# Nanobody substitutions against a DUF4232 protein

The target is a DUF4232 domain-containing protein from Streptomycetaceae: MDTAAGTTHFQLVFQNTGDSTCTLTGFPGVSFRGRDGAQIGNAADRDTDTAATPVTLIPNAHAAADAQAPSGRSGYSEAECRLKSVSFLGVFPPGSSDQIDAPWKTAECTSSAIHGLKVGPVHPIR

The starting nanobody, numbered sequentially along its chain: QVQLQESGGGLVQAGGSLRLSCAASGTTVSIRLNGWYRQAPGKEREFVAAITSGGSTNYADSVKGRFTISRDNAKNTVYLQMNSLKPEDTAVYYCAVGFPGRDKRLYLFYWGQGTQVTVSS

All structures are computed, and every effect on binding is a prediction drawn from the modelled interface rather than a measurement.

## CDR3 and CDR1

Step 1. As for P100R, L106E and F109L in CDR3, the binder is predicted to end up binding far worse. In the starting design, binder P100 only grazes target I100, L106 rests on target N16 and P93, and F109 packs on target V13 and Q15 while pairing its backbone with V13. The variant has no reliable pose. A charge in place of L106's nonpolar contact could be costly, but the three substitutions cannot be separated. The start remains the working design.

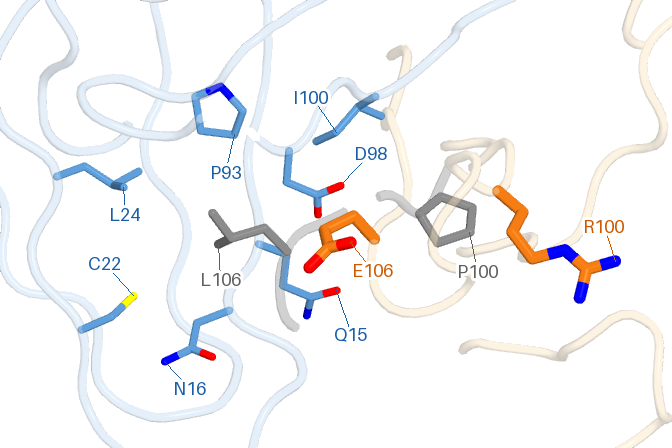
L106E and P100R laid onto the earlier pose near target N16, P93 and I100, with old side chains gray, new ones orange and target residues blue. Here and below, any dashes link polar atoms that lie close in one sampled model; a bond that most other predictions lack is treated as absent in the text.

Step 2. Consider G26Y, F99L and R105K, which together tend to worsen predicted binding. Binder G26 in CDR1 lies at the fringe of target P103, F99 covers target A102 and P103, and R105 hydrogen-bonds through its backbone to target T17 and G18. Lysine could in principle keep those bonds, so the trouble may be added bulk at 26 or the missing ring at 99. The modelled pose is too uncertain to tell, and the set is dropped.

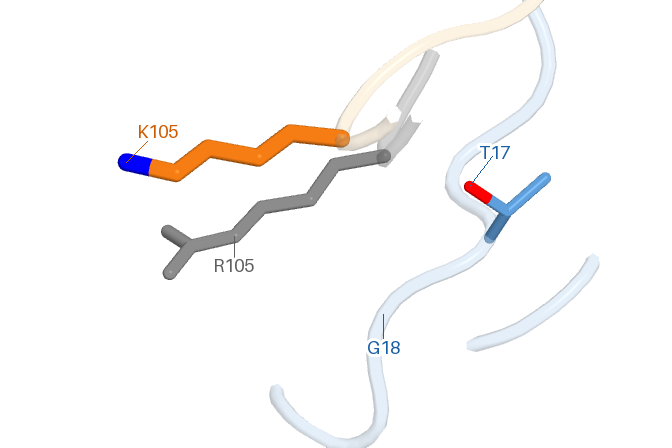
R105K beside target T17 and G18.

## The loop near target D98

Step 3. Following P100A and R102S, this binder is predicted to bind the target more strongly. Binder A100 skims target I100 just as the proline does. S102 retains the backbone hydrogen bond to target D98 and adds another through its hydroxyl, a good short-range partner for a carboxylate. Elsewhere, binder R105 gains packing on target G18, L106 trades target N16 for F14, and F99 and Y110 leave target A102. The gain belongs to the pair, and both enter the working design.

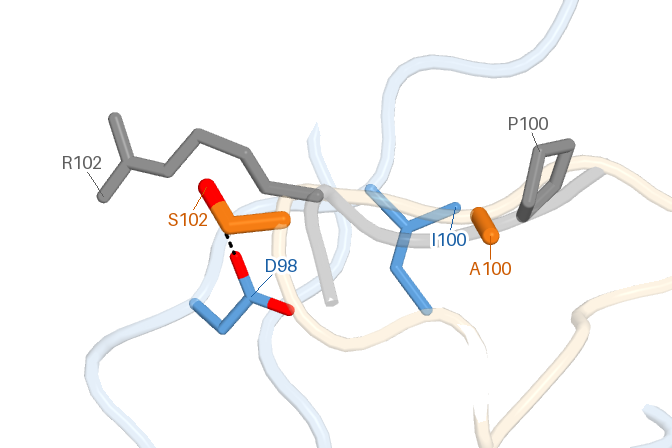
R102S and P100A with target D98 and I100.

Step 4. As for G101L, the modelled binder ends up binding far worse, with no dependable pose. Binder G101 passes lightly over target D98, Q99 and I100. Leucine may not fit there, or the loop may need a backbone conformation that glycine adopts more easily. Glycine stays.

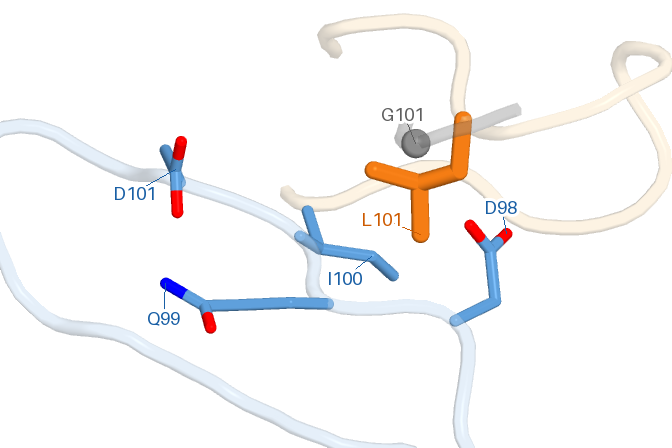
G101L laid onto the earlier pose beside target D98, Q99, I100 and D101.

## Along the target's strand

Step 5. Consider L33E, N34S, R105S and F109I, which as a group tend to leave predicted binding unchanged. The pose, however, is different. Binder position 33 loses its packing on target T17, and position 34 makes no lasting contact as either residue. The backbone at binder 105 now pairs with target Q15 instead of T17 and G18, and that at 109 with Q11 instead of V13. CDR3 appears able to slide along the strand, plausibly because backbone hydrogen bonds do not require particular side chains. The working design is unchanged.

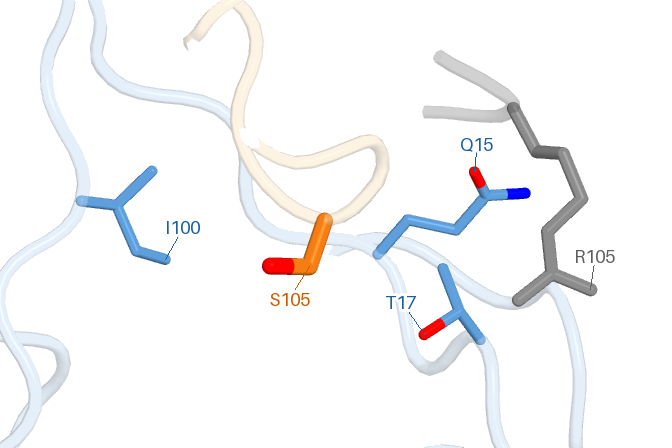
R105S near target Q15, T17 and I100, with the old binder laid onto the new pose.

Step 6. Following L108S, this binder is expected to bind far more weakly. Binder L108 sits in a hydrophobic patch formed by target L12, F14, V91 and I100. Serine is too small and polar to cover it, and the variant settles into no convincing pose. This single substitution suggests that the patch is a main anchor, and leucine is retained.

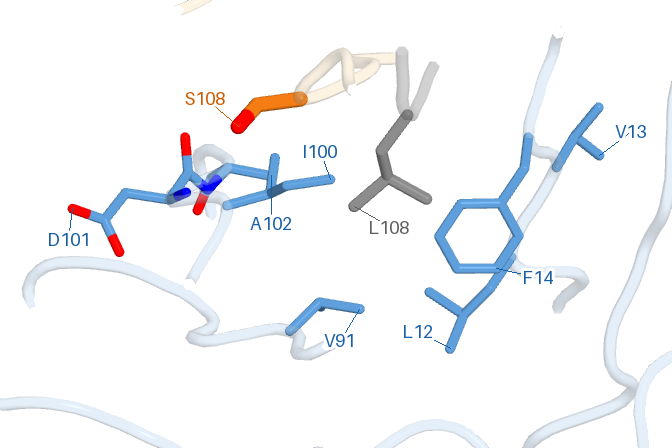
L108S laid onto the earlier pose among target L12, F14, V91 and I100.

Step 7. As for L33E alone, the binder ends up binding worse in the prediction, and its placement becomes uncertain. Binder L33 packs on target T17, so glutamate probably removes a contact useful to this pose. The same substitution is tolerated in step 5, with other changes and another pose, so its cost seems to depend on context. It is not kept here.

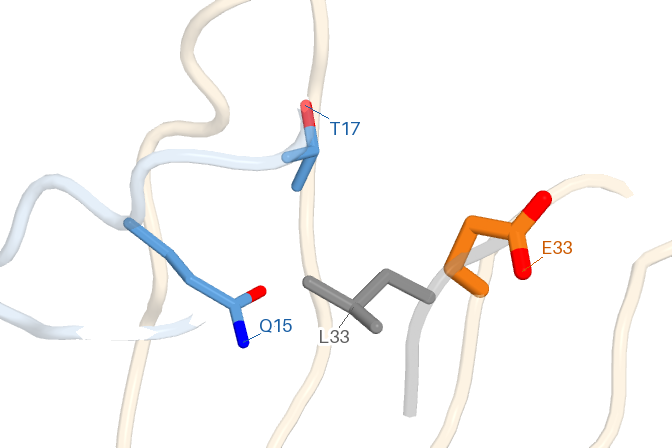
L33E near target Q15 and T17.

Step 8. Consider F109I alone, which tends to improve computed binding. Binder I109 preserves the backbone pairing with target V13 and packs on both V13 and Q15, whereas the phenylalanine in the working design packs only on Q15. Isoleucine is β-branched and favors extended backbones, which may suit its place alongside a strand. It joins the working design.

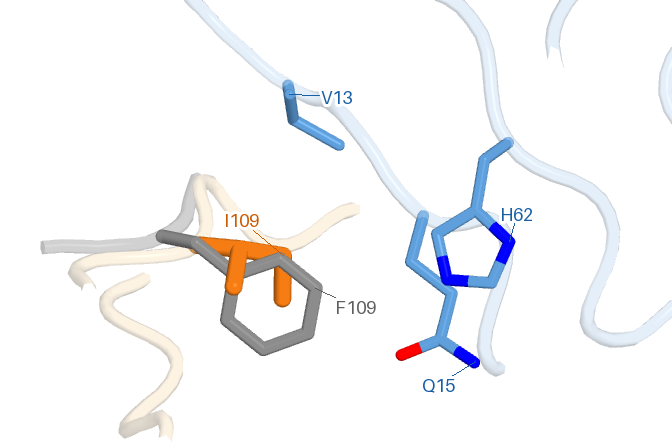
F109I with target V13, Q15 and H62.

Step 9. Following Y107L, this binder is predicted to bind more weakly. Both binder residues pair with the backbone of target Q15 and pack on T17, and binder F99 even regains target A102. The contacts do not explain the loss. Tyrosine stays for now.

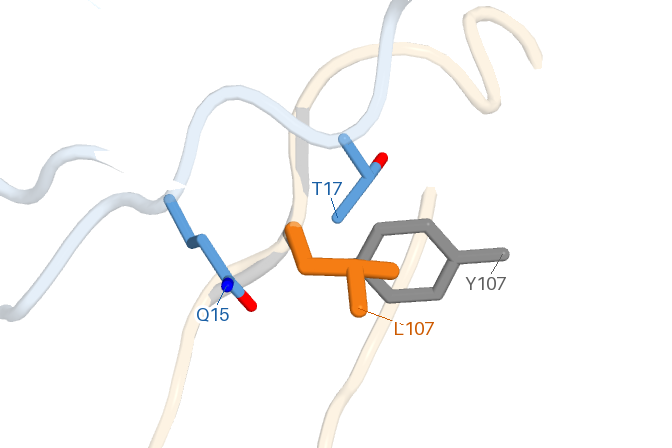
Y107L beside target Q15 and T17.

## The hydrophobic patch and its borders

Step 10. As for F99Y, D103H, R105M and Y107L, the binder is predicted to end up binding better. The pose shifts, and CDR3 changes register. Binder L107 leaves target Q15 and T17 for the L12, F14, V91 and I100 patch previously held by binder L108. M105 exchanges the old backbone bonds at its position for packing on target F14, Q15, N16 and L24, while binder K104 takes up backbone pairing with target T17.

Binder H103 replaces an aspartate that sat unfavorably close to target D98, and it both hydrogen-bonds to and packs on that residue. Y99 covers target A102 as well as P103. In the framework, F47 gains target N60 and V2 loses target P103.

No single substitution can take the credit, and all four are carried forward. Still, the contrast with step 9 is instructive: leucine at 107 faces a different surface here, one that suits its chemistry.

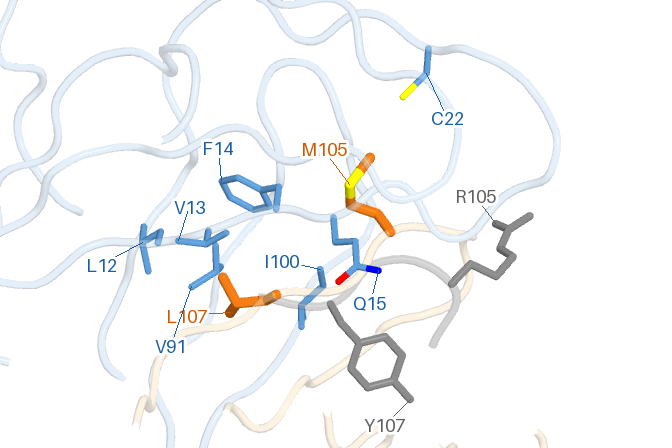
R105M and Y107L near target L12, F14, V91 and I100, with the old binder laid onto the new pose.

Step 11. Consider Y99S, A100D, L108E and I109L, which tend to worsen predicted binding greatly. In the shifted register, binder L108 pairs with and packs on target V13, and I109 lies against target F10, L12 and W104. The set removes the ring over target A102 and P103 and puts acidic side chains beside target I100 and V13. Any of these changes might account for the lack of a credible pose, and none is kept.

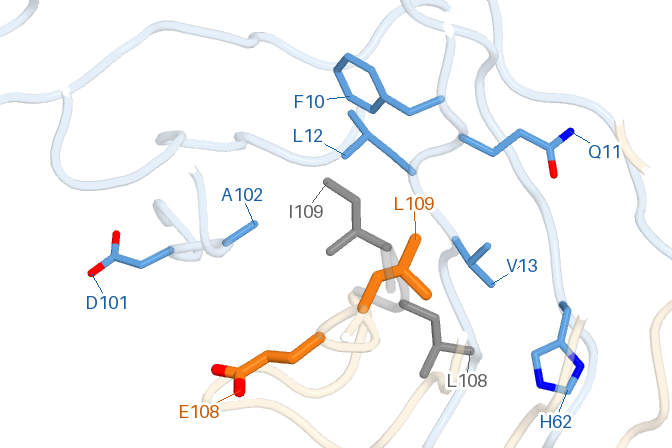
I109L and L108E near target F10, L12 and V13.

Step 12. Following R32Y, L33E and K104G, the modelled binder binds the target more strongly. Binder Y32 packs on target P103, where arginine has no stable contact, and aromatic rings often sit well against proline. G104 gives up lysine's packing but pairs its backbone with target G18 as well as T17, perhaps helped by its flexibility.

Binder position 33 has no persistent target contact before or after, so glutamate no longer displaces the T17 packing at stake in step 7. Binder M105 loses target Q15 and N16, and I109 loses target F10. The three substitutions enter the working design together, their separate contributions unknown.

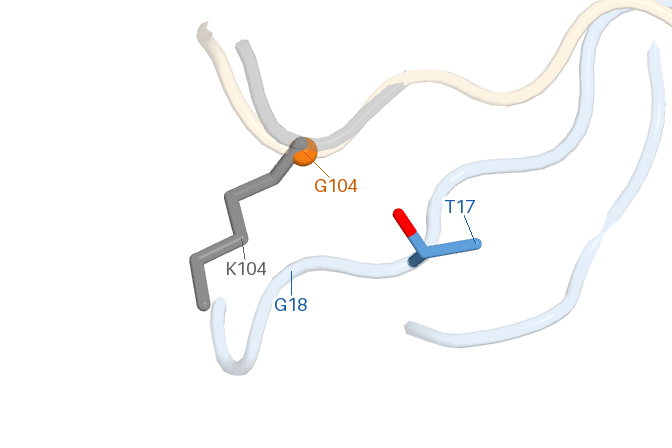
K104G against target T17 and G18.

Step 13. As for L107I, the binder is expected to end up binding worse. Binder I107 still touches target F14, V91 and I100 but no longer reaches L12, and a new contact between binder M105 and target I100 does not make up the difference. The two side chains are isomers, so shape is the likely cause: leucine branches farther from the backbone and seems to fill the patch better. It stays.

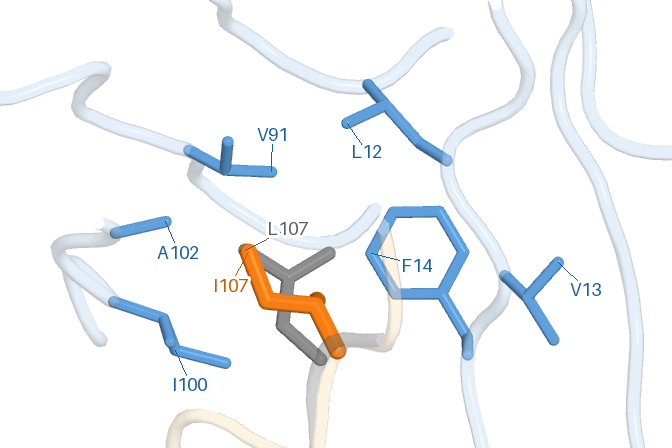
L107I among target L12, F14, V91 and I100.

## Target D98 and the strand-side residues

Step 14. Consider S102R, which tends to leave predicted binding about where it is. Binder R102 keeps the backbone hydrogen bond to target D98 and replaces serine's side-chain hydrogen bond with a salt bridge. Either partner appears adequate, which also cautions against crediting serine alone in step 3. The working design keeps S102.

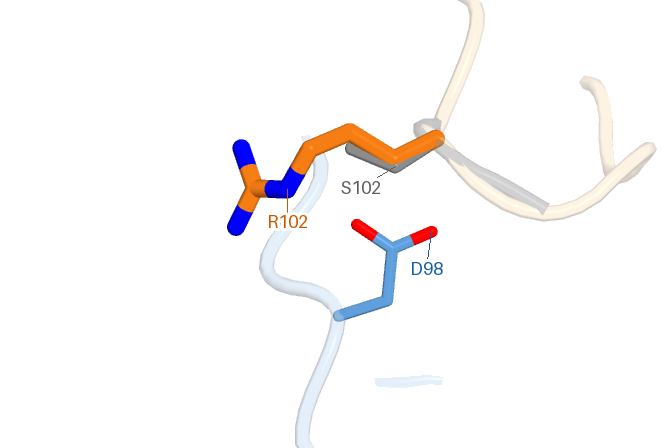
S102R with target D98.

Step 15. Following L106E, L107H and I109Q, this binder is predicted to bind far more weakly and has no well-defined pose. Binder L106 pairs with target Q15 and packs on Q15 and T17, L107 fills the hydrophobic patch, and I109 rests on target L12. All three become polar or charged, which probably undoes much of the nonpolar packing. The set is discarded.

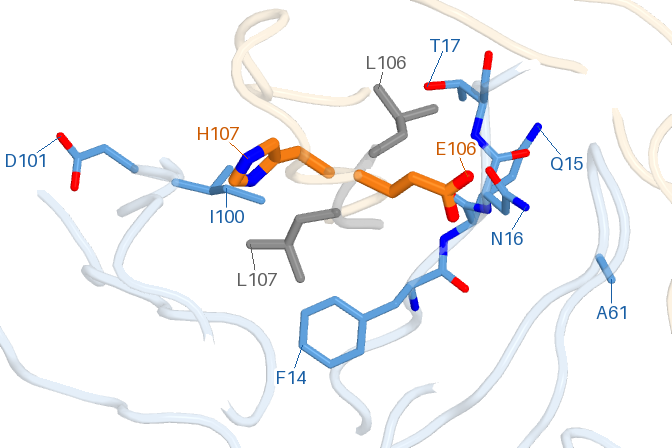
L107H and L106E laid onto the earlier pose near target F14, Q15, T17 and I100.

Step 16. As for S102R, L107I and L108V, the binder ends up binding far worse in the model. Binder R102 holds target D98 only through its backbone, and I107 again misses target L12. V108 keeps its backbone pairing with target V13 but loses the packing on it. Binder M105 gains target I100 and I109 gains target F10, without rescuing the result. The loss exceeds that of L107I alone, which may reflect the shorter valine or the combination. None is carried forward.

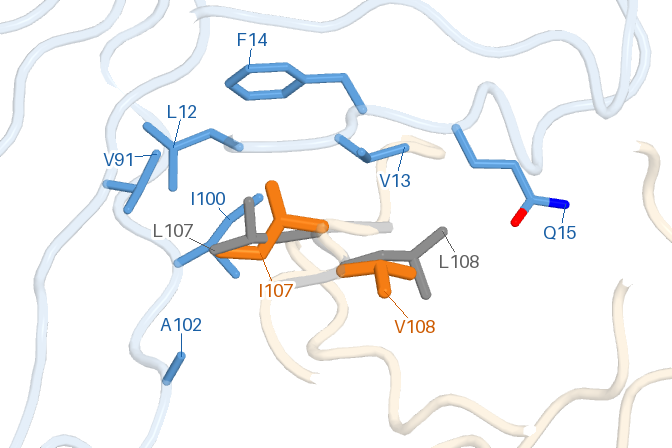
L107I and L108V near target L12, V13, F14 and I100.

## What this target wants

The best design is the one from step 12. It is predicted to bind far better than the start, with a confidently modelled interface, and carries R32Y, L33E, F99Y, P100A, R102S, D103H, K104G, R105M, Y107L and F109I.

Its sequence: QVQLQESGGGLVQAGGSLRLSCAASGTTVSIYENGWYRQAPGKEREFVAAITSGGSTNYADSVKGRFTISRDNAKNTVYLQMNSLKPEDTAVYYCAVGYAGSHGMLLLIYWGQGTQVTVSS

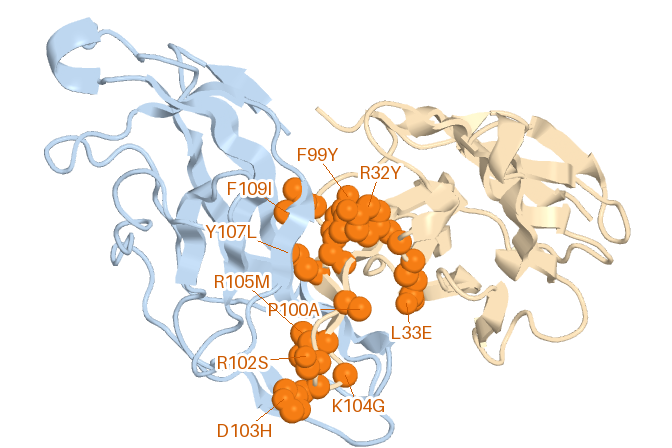
The whole final complex, with the target pale blue, the binder pale orange and side chains that differ from the start as orange spheres.

The predictions favor an extended CDR3 that pairs with the target's backbone: binder G104 with target T17 and G18, L106 with Q15, and L108 with V13. Above all, they favor a leucine in the patch of target L12, F14, V91 and I100, supplied by binder position 108 at first and by 107 after the shift. Nonpolar neighbors extend this surface, with binder M105 on target F14 and L24, L108 and W111 on V13, and I109 on L12.

At the edges, the favored design offers hydrogen-bond donors to target D98, with serine or arginine serving at binder 102 and histidine rather than aspartate at 103. Binder Y32 and Y99 cover target P103, while framework Y37 and F47 meet target Q15, H62 and N60.

The predictions argue against a leucine at binder G101, a small polar or β-branched replacement for the anchoring leucine, and several polar or charged residues along binder 106 to 109. Because the register can move, each substitution is best judged by the target surface it faces in the current pose.